Design review of a minibinder against a bacterial cold-shock protein

The binder covered one face of the beta sheet of a cold-shock protein from Pseudomonadota. Aromatic side chains lay exposed across this face, with lysines and polar residues around its edges.

Target sequence: MHTRVCVARGSRGRTHRIQHEVIKDMQYGTVKWFNDAKGFGFISPEDGSADVFVHFSAINAKGFRSLQEGQRVSYQLTQGPKGAQASEVTIAAEA

Starting binder, 90 residues: SPHPYPSSVAAGLGNVSFAELLDILEWVRDSGLPLRIRRMIVVNFKPFLRYARRNREELSREELRLLDRSMRVLEEIEEQVEEEERAERQ

Computed backbone of the complex, before any changes:
């Protein structure tokens, strides 16, 4: 798993990992699959990183909270060792 | 190995409750979804469920029950994936 990690390095050479969440880390991706009836799916990030789970409640759209395979979206990541989940998923006009 | 996390397991779920997670997992197990989708579910949720179990003191009794059930269901999905991946190799 590729995770962004802020590492505080000291003069001692010991590895000490401190992870800080990066607020509003905007990403772009393409909807890989989405099921309307169950309201969830996956986004394939444009940077080639691991697929990101999306639940319909994270979709920032008027009225209709669904995605279509192949749509380009923008989203924010909540990062952690368990992987990432998308929030504020918004349909991008076009690349 | 340990990683810094948000201060709460609930933050790792975003807008999805433990009850909703279990419902999603049971549906994935039972619905005949494409192999690639079931694999994505396993890859995305296995580390989270393990993290939640390591931090079970943050969870209510109900959340622990849902977590335990979710782990069992995820193992079943993983077994489906492994069996089908074996069958796809010629």

The binder met this surface with two helices and nearby loops. All structures and outcomes here were computed predictions, and none was measured. Each mutant was made from the best design so far and compared with it.

The first mutant combined Leu13Tyr, Trp27Phe and Glu57Gly, which together were predicted to favor binding. In the binder's N-terminal loop, Leu13 had only grazed target Gln85, whereas tyrosine lay against Phe53 and Gln85 and hydrogen-bonded to the Ala84 backbone. In the first helix, Phe27 kept the tryptophan's contacts with target Asn35, Lys38 and Phe40 but gave up Trp33. Position 57 stayed off the target. The binder also shifted, bringing its Tyr51 against target Lys82. No single change could be credited, and all three were carried forward.

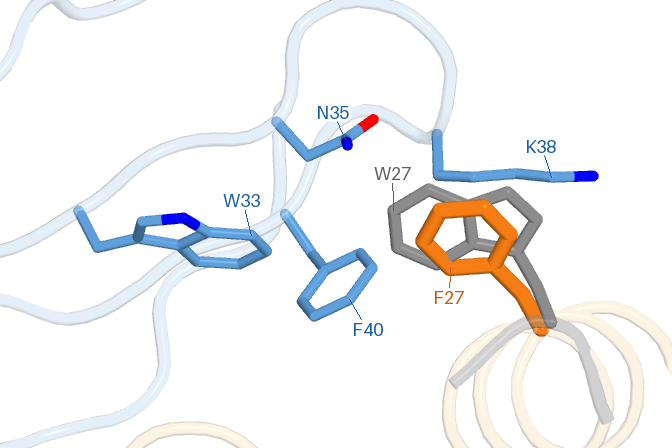
Trp27Phe beside target Trp33, Asn35, Lys38 and Phe40, with the old side chain gray, the new one orange and the target's residues blue. The close-ups each come from a single predicted structure, whose polar contacts are dashed; the text counts only contacts that most of the models share.

Grafting Ile37Glu onto the best design so far loosened its predicted grip. This second-helix isoleucine had rested on target Trp33. Glutamate kept that contact, adding a hydrogen bond to it and a salt bridge to Lys32, but sat near the like charge of target Asp51. Binder Phe27 and Val28 also lost contacts. Repulsion and the cost of burying a charge may have outweighed the new bonds.

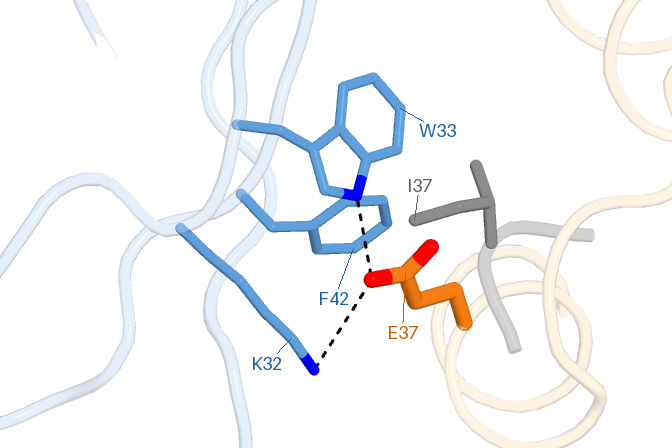
Ile37Glu with target Lys32, Trp33 and Phe42.

Glu20Tyr, Phe48Gln and Tyr51Gln together likely disfavored complex formation, by a wide margin. Binder Glu20 had brushed target His55, Phe48 had lain against Lys82, and Tyr51 against Pro81 and Lys82. The mutant could not be placed reliably. Losing both rings from that target loop was a plausible cause, though the change at 20 could also have contributed.

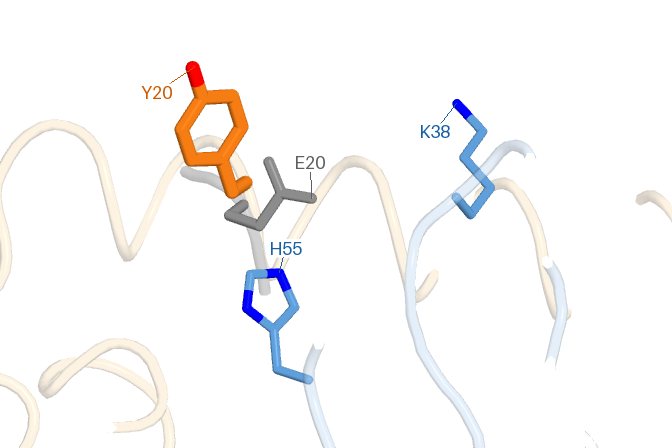
Glu20Tyr near target Lys38 and His55, with the mutant laid onto the earlier design's pose.

Applied to the best design so far, Tyr13Gln, Phe45Ile and Pro47Trp were predicted to disfavor binding strongly. Binder Tyr13 and Phe45 had both touched target Phe53, while Pro47 had skimmed Pro81 and Lys82. No dependable complex emerged. Stripping two aromatic partners from Phe53 may have mattered, as may the bulky tryptophan.

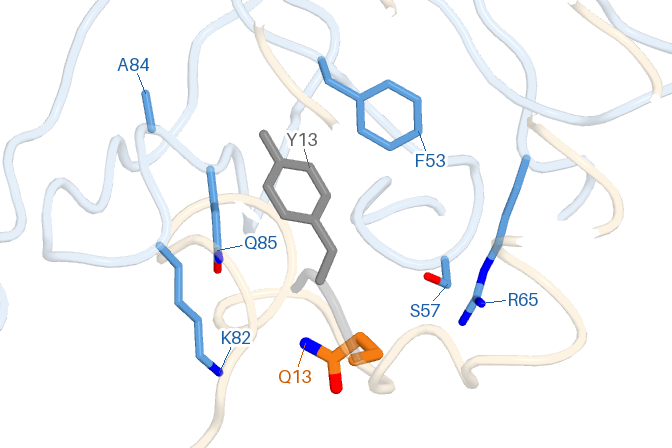
Tyr13Gln, overlaid on the earlier pose, with target Phe53, Ser57, Arg65, Lys82, Ala84 and Gln85.

Introducing Tyr13Phe, Glu20Ala and Phe27Met greatly loosened the modelled grip. The changes removed the hydroxyl of binder Tyr13, the acid near target His55, and the ring that had met target Asn35, Lys38 and Phe40. The binder's position became too uncertain to read new contacts, and this mutant alone could not separate the three effects.

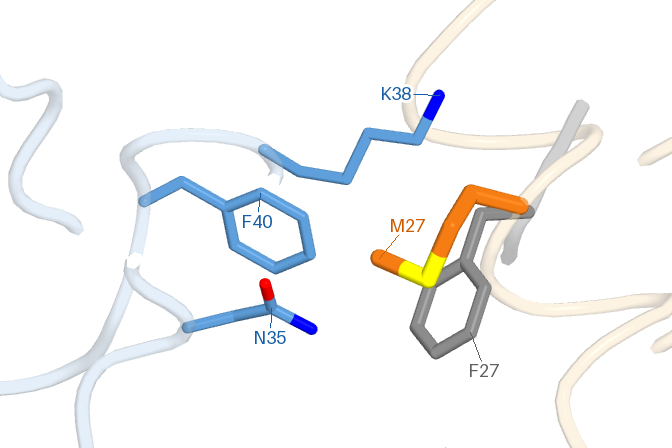
Phe27Met with target Asn35, Lys38 and Phe40.

Arg36Ser likely favored complex formation. Neither side chain at this second-helix position made steady contact with the target, so the contacts did not explain the gain. Removing a positive charge from the vicinity of a lysine-edged surface was one possible reason. Ser36 was carried forward.

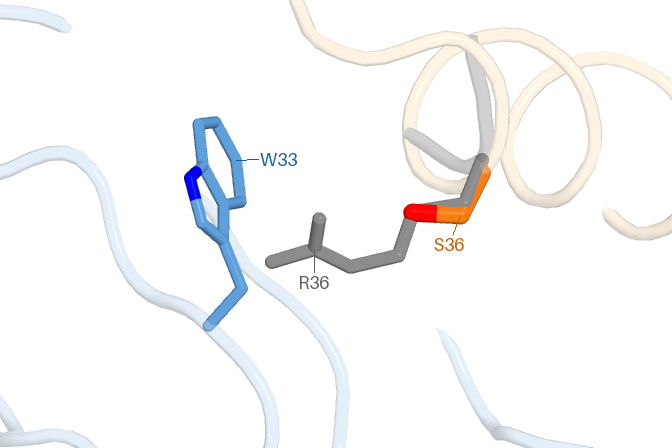
Arg36Ser with target Trp33.

Together, Gly12Ile, Ile37Leu and Tyr51Leu were predicted to disfavor binding heavily. Binder Gly12 had made a backbone hydrogen bond to target Lys82, while isoleucine met Phe53 instead. Leu37 still touched target Trp33, but Leu51 lost the tyrosine's hold on Pro81 and Lys82. The binder shifted, its Ser8 let go of Lys82, and its Ile41 and Asn44 lost contacts with target Phe40 and Phe42, respectively. The loss probably reflected this broad slippage.

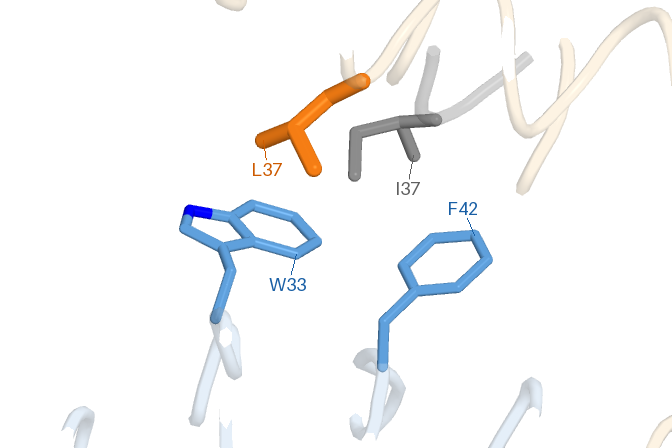
Ile37Leu with target Trp33 and Phe42.

Grafting Ile24Tyr onto the best design so far sharply weakened its predicted grip. From the first helix, the isoleucine had pressed against target Phe40. With tyrosine there was no trustworthy placement, suggesting that a long ring with a polar tip did not fit this nonpolar site.

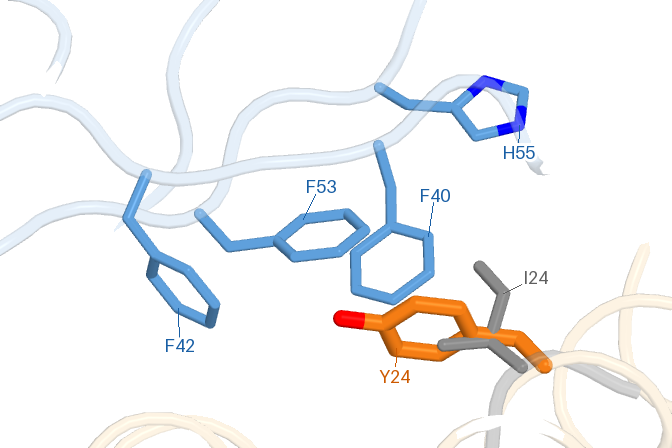
Ile24Tyr, overlaid on the earlier pose, with target Phe40, Phe42, Phe53 and His55.

Ile24Leu likely disfavored complex formation, also by a large margin. Leucine kept the contact with target Phe40 and reached Phe53, but binder Asn44 lost target Phe42 and binder Phe48 lost its backbone hydrogen bond with Lys82. Leucine matches isoleucine in size and branches farther from the backbone, so both results at 24 pointed to a need for a particular shape.

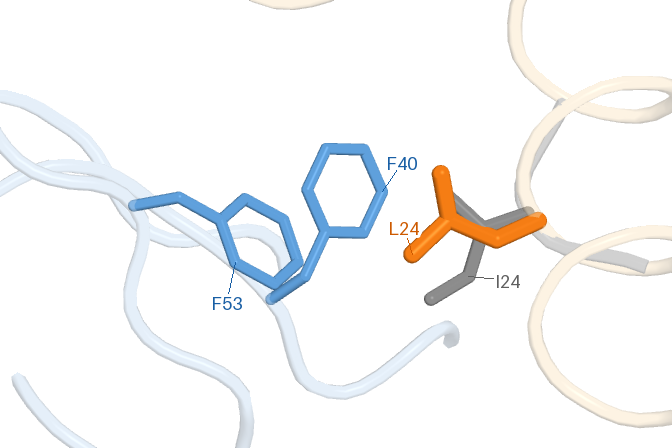
Ile24Leu with target Phe40 and Phe53, the old binder laid onto the new pose.

Applied alone, Tyr13Phe was about neutral for predicted binding. The ring stayed against target Phe53 and Gln85, while the hydrogen bond to the Ala84 backbone disappeared, as did the contact of binder Asn44 with target Phe42. The hydroxyl thus seemed dispensable, and its removal alone could not account for the earlier loss with Glu20Ala and Phe27Met. Tyr13 was retained.

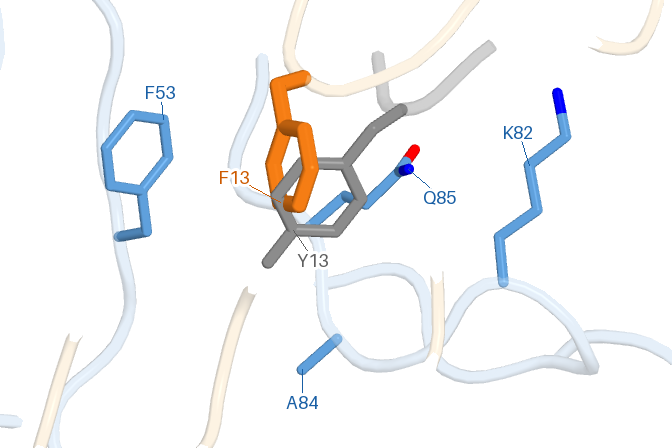
Tyr13Phe with target Phe53, Lys82, Ala84 and Gln85.

Adding Ser8Glu, Gly12Trp and Tyr13Glu left the modelled grip far looser. Binder Ser8 and Gly12 had both made backbone hydrogen bonds to target Lys82. In the shifted complex, Glu8 had no lasting contact and Trp12 only brushed that lysine. Glu13 left target Phe53 and merely skimmed Thr78, Lys82 and Gln85. The new acids apparently could not replace the loop's close fit, even with a lysine nearby.

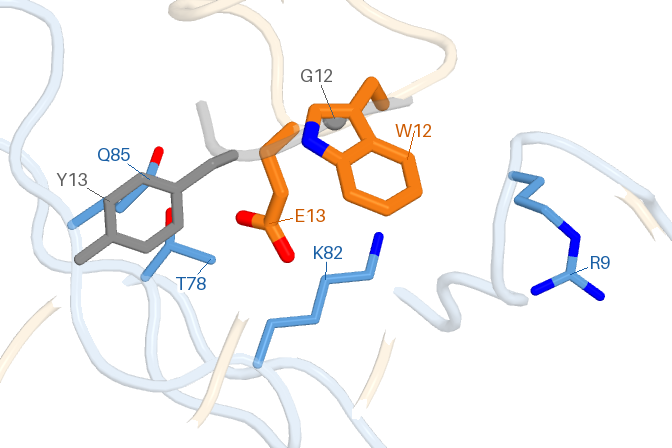
Tyr13Glu and Gly12Trp with target Arg9, Thr78, Lys82 and Gln85, the old binder laid onto the new pose.

Ile41Thr likely favored complex formation. In the second helix, isoleucine had lain against target Phe40 and Phe42, whereas threonine made only slight contact with Phe42. Reduced contact did not itself explain a gain, though the smaller side chain may have let its neighbors settle better. Thr41 was carried forward.

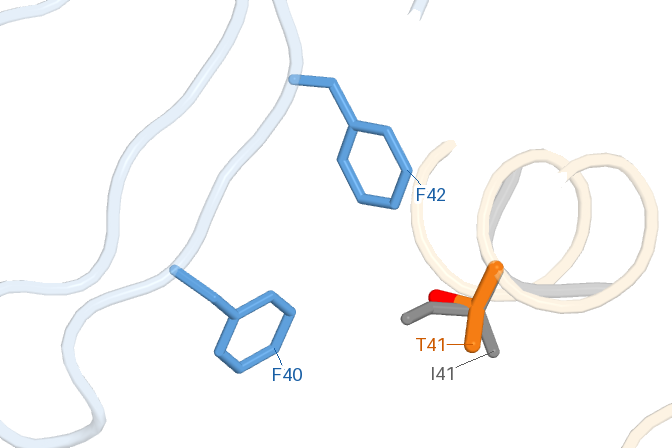
Ile41Thr with target Phe40 and Phe42.

Applied to the best design so far, Phe27Val, Leu33Phe and Met40Tyr were predicted to disfavor binding strongly. Binder Phe27 had met target Asn35, Lys38 and Phe40, binder Leu33 had touched Trp33, and binder Met40 had spanned Lys32, Phe42 and Asp51. The mutant found no reliable position. A gap at 27 or crowding by either new ring could have been responsible.

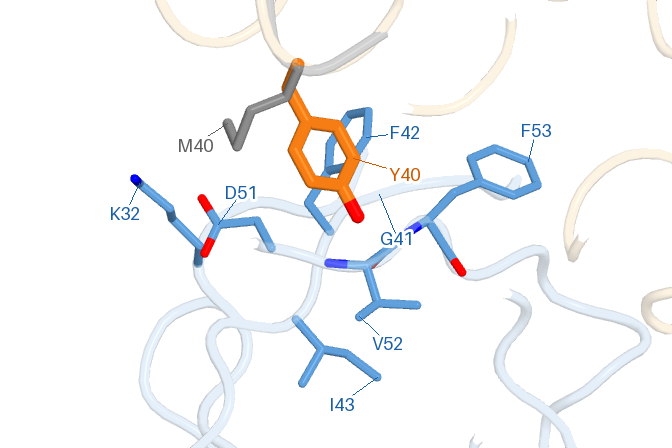
Met40Tyr, overlaid on the earlier pose, with target Lys32, Gly41, Phe42, Ile43, Asp51, Val52 and Phe53.

Grafting on Tyr13Gln, Ile24Met and Tyr51Phe greatly loosened the predicted grip. Binder Tyr13 had contacted target Phe53 and Gln85, Ile24 had contacted Phe40 and Phe53, and Tyr51 had contacted Pro81 and Lys82. The resulting complex was too uncertain to interpret. The loss was consistent with the earlier sensitivity at 24, but the other changes could not be excluded.

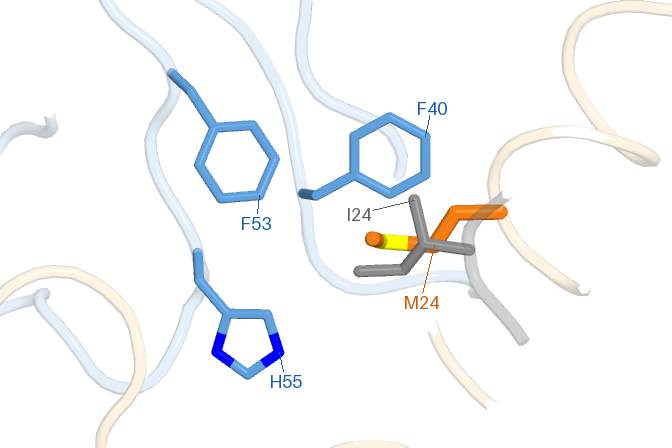
Ile24Met with target Phe40, Phe53 and His55.

Met40Ala likely favored complex formation. The second-helix methionine had stretched across target Lys32, Phe42 and Asp51. Alanine touched only Phe42, and binder Ile37 gained a contact with Lys32. A methyl group perhaps covered the ring well enough without holding a long, flexible side chain against two charged residues. Ala40 was carried forward.

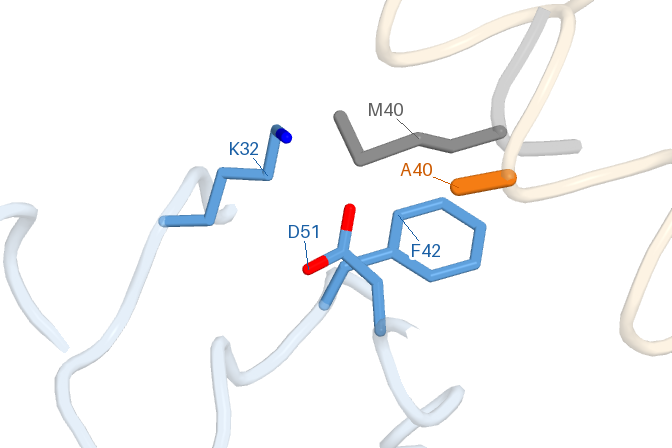
Binder Met40Ala with target Lys32, Phe42 and Asp51.

Applied to the best design so far, Leu33Tyr was predicted to disfavor binding. In the loop between the binder's helices, tyrosine kept the leucine's contact with target Trp33 and added a hydrogen bond to Asn35. The contacts offered no clear reason for the loss, though the larger ring may have fitted the loop less comfortably.

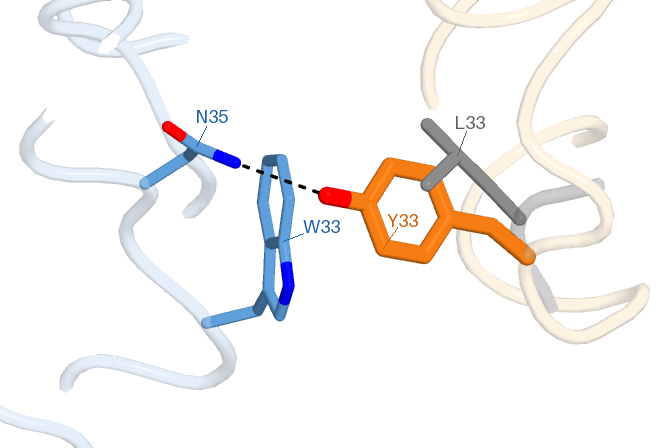
Binder Leu33Tyr with target Trp33 and Asn35.

Introducing Phe27His left the modelled grip about unchanged. Histidine still lay against target Lys38 and Phe40, and a hydrogen bond to Asn35 replaced the phenylalanine's nonpolar contact there. This position seemed to accept a flat ring of either polarity. Phe27 was retained.

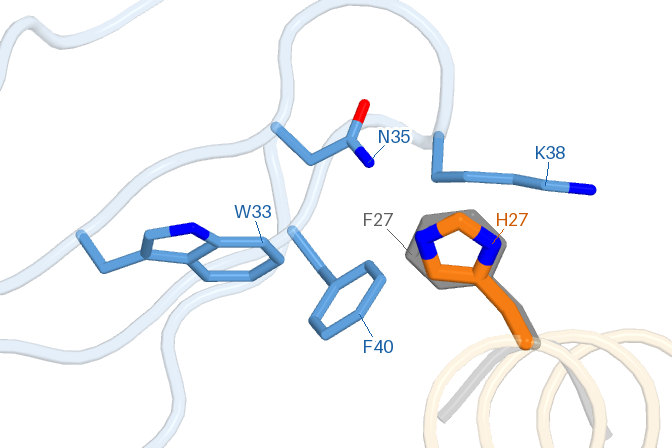
Phe27His with target Trp33, Asn35, Lys38 and Phe40.

Gly14Ala likely left complex formation unaffected. The loop glycine had made only glancing contact with target Ser57 and Gln85, while alanine touched Phe53 and formed a backbone hydrogen bond to Gln85. These additions brought no clear gain, for reasons the contacts did not reveal, and Gly14 was retained.

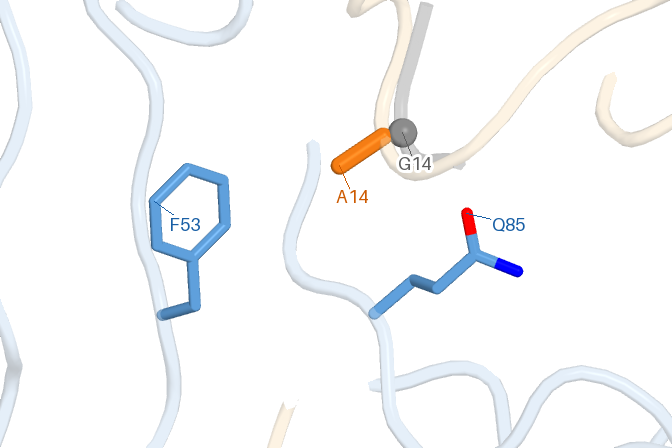
Gly14Ala with target Phe53 and Gln85.

The best design overall was the Met40Ala mutant, which also carried Leu13Tyr, Trp27Phe, Arg36Ser, Ile41Thr and Glu57Gly. Its predicted binding was far better than that of the starting design, and its interface was modelled with confidence.

Final binder sequence: SPHPYPSSVAAGYGNVSFAELLDILEFVRDSGLPLSIRRATVVNFKPFLRYARRNRGELSREELRLLDRSMRVLEEIEEQVEEEERAERQ

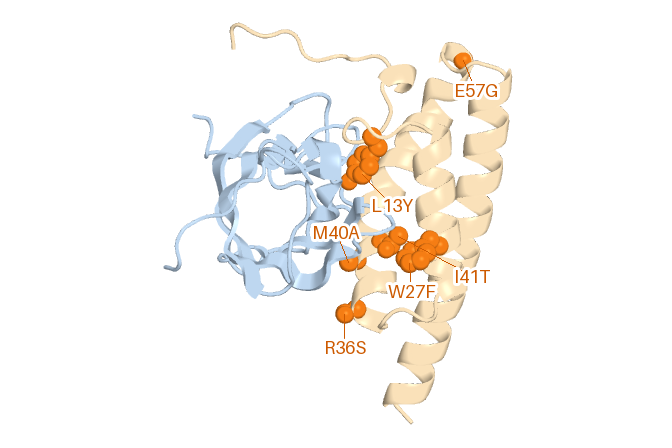
The whole final complex, with the target pale blue, the binder pale orange and side chains that differ from the start as orange spheres.

The predictions favored closely fitted cover for the target's aromatic face. Binder Ile24, against target Phe40 and Phe53, was the clearest requirement, since even leucine was far worse. Binder Val16, Val28 and Phe45 added nonpolar cover, and Leu33 and Ile37 met target Trp33. Opposite target Phe42, small side chains were preferred, alanine at 40 and threonine at 41. Beside them, binder Asn44 hydrogen-bonded to the backbone of target Asp51 and Phe53.

Toward the edges, the predictions supported rings at binder positions 13 (tyrosine or phenylalanine) and 27 (phenylalanine or histidine), and serine over arginine at 36. Binder Ser8, Phe48 and Tyr51 held the target's Pro81 and Lys82 loop, though these positions were changed only in combinations. Binder Glu20 hydrogen-bonded to target His55, and Asp23 paired with Lys38, but neither was tested alone.

The changes to avoid were reshaping position 24, placing an acid at 37 near target Asp51, and putting tyrosine at 33. Combinations that put bulk at Gly12 or removed the rings at 13, 27, 48 or 51 also fared badly. Added hydrogen bonds at 14, 27, 33 and 37 never improved predicted binding, so this surface appeared to reward fit more than extra polar contacts.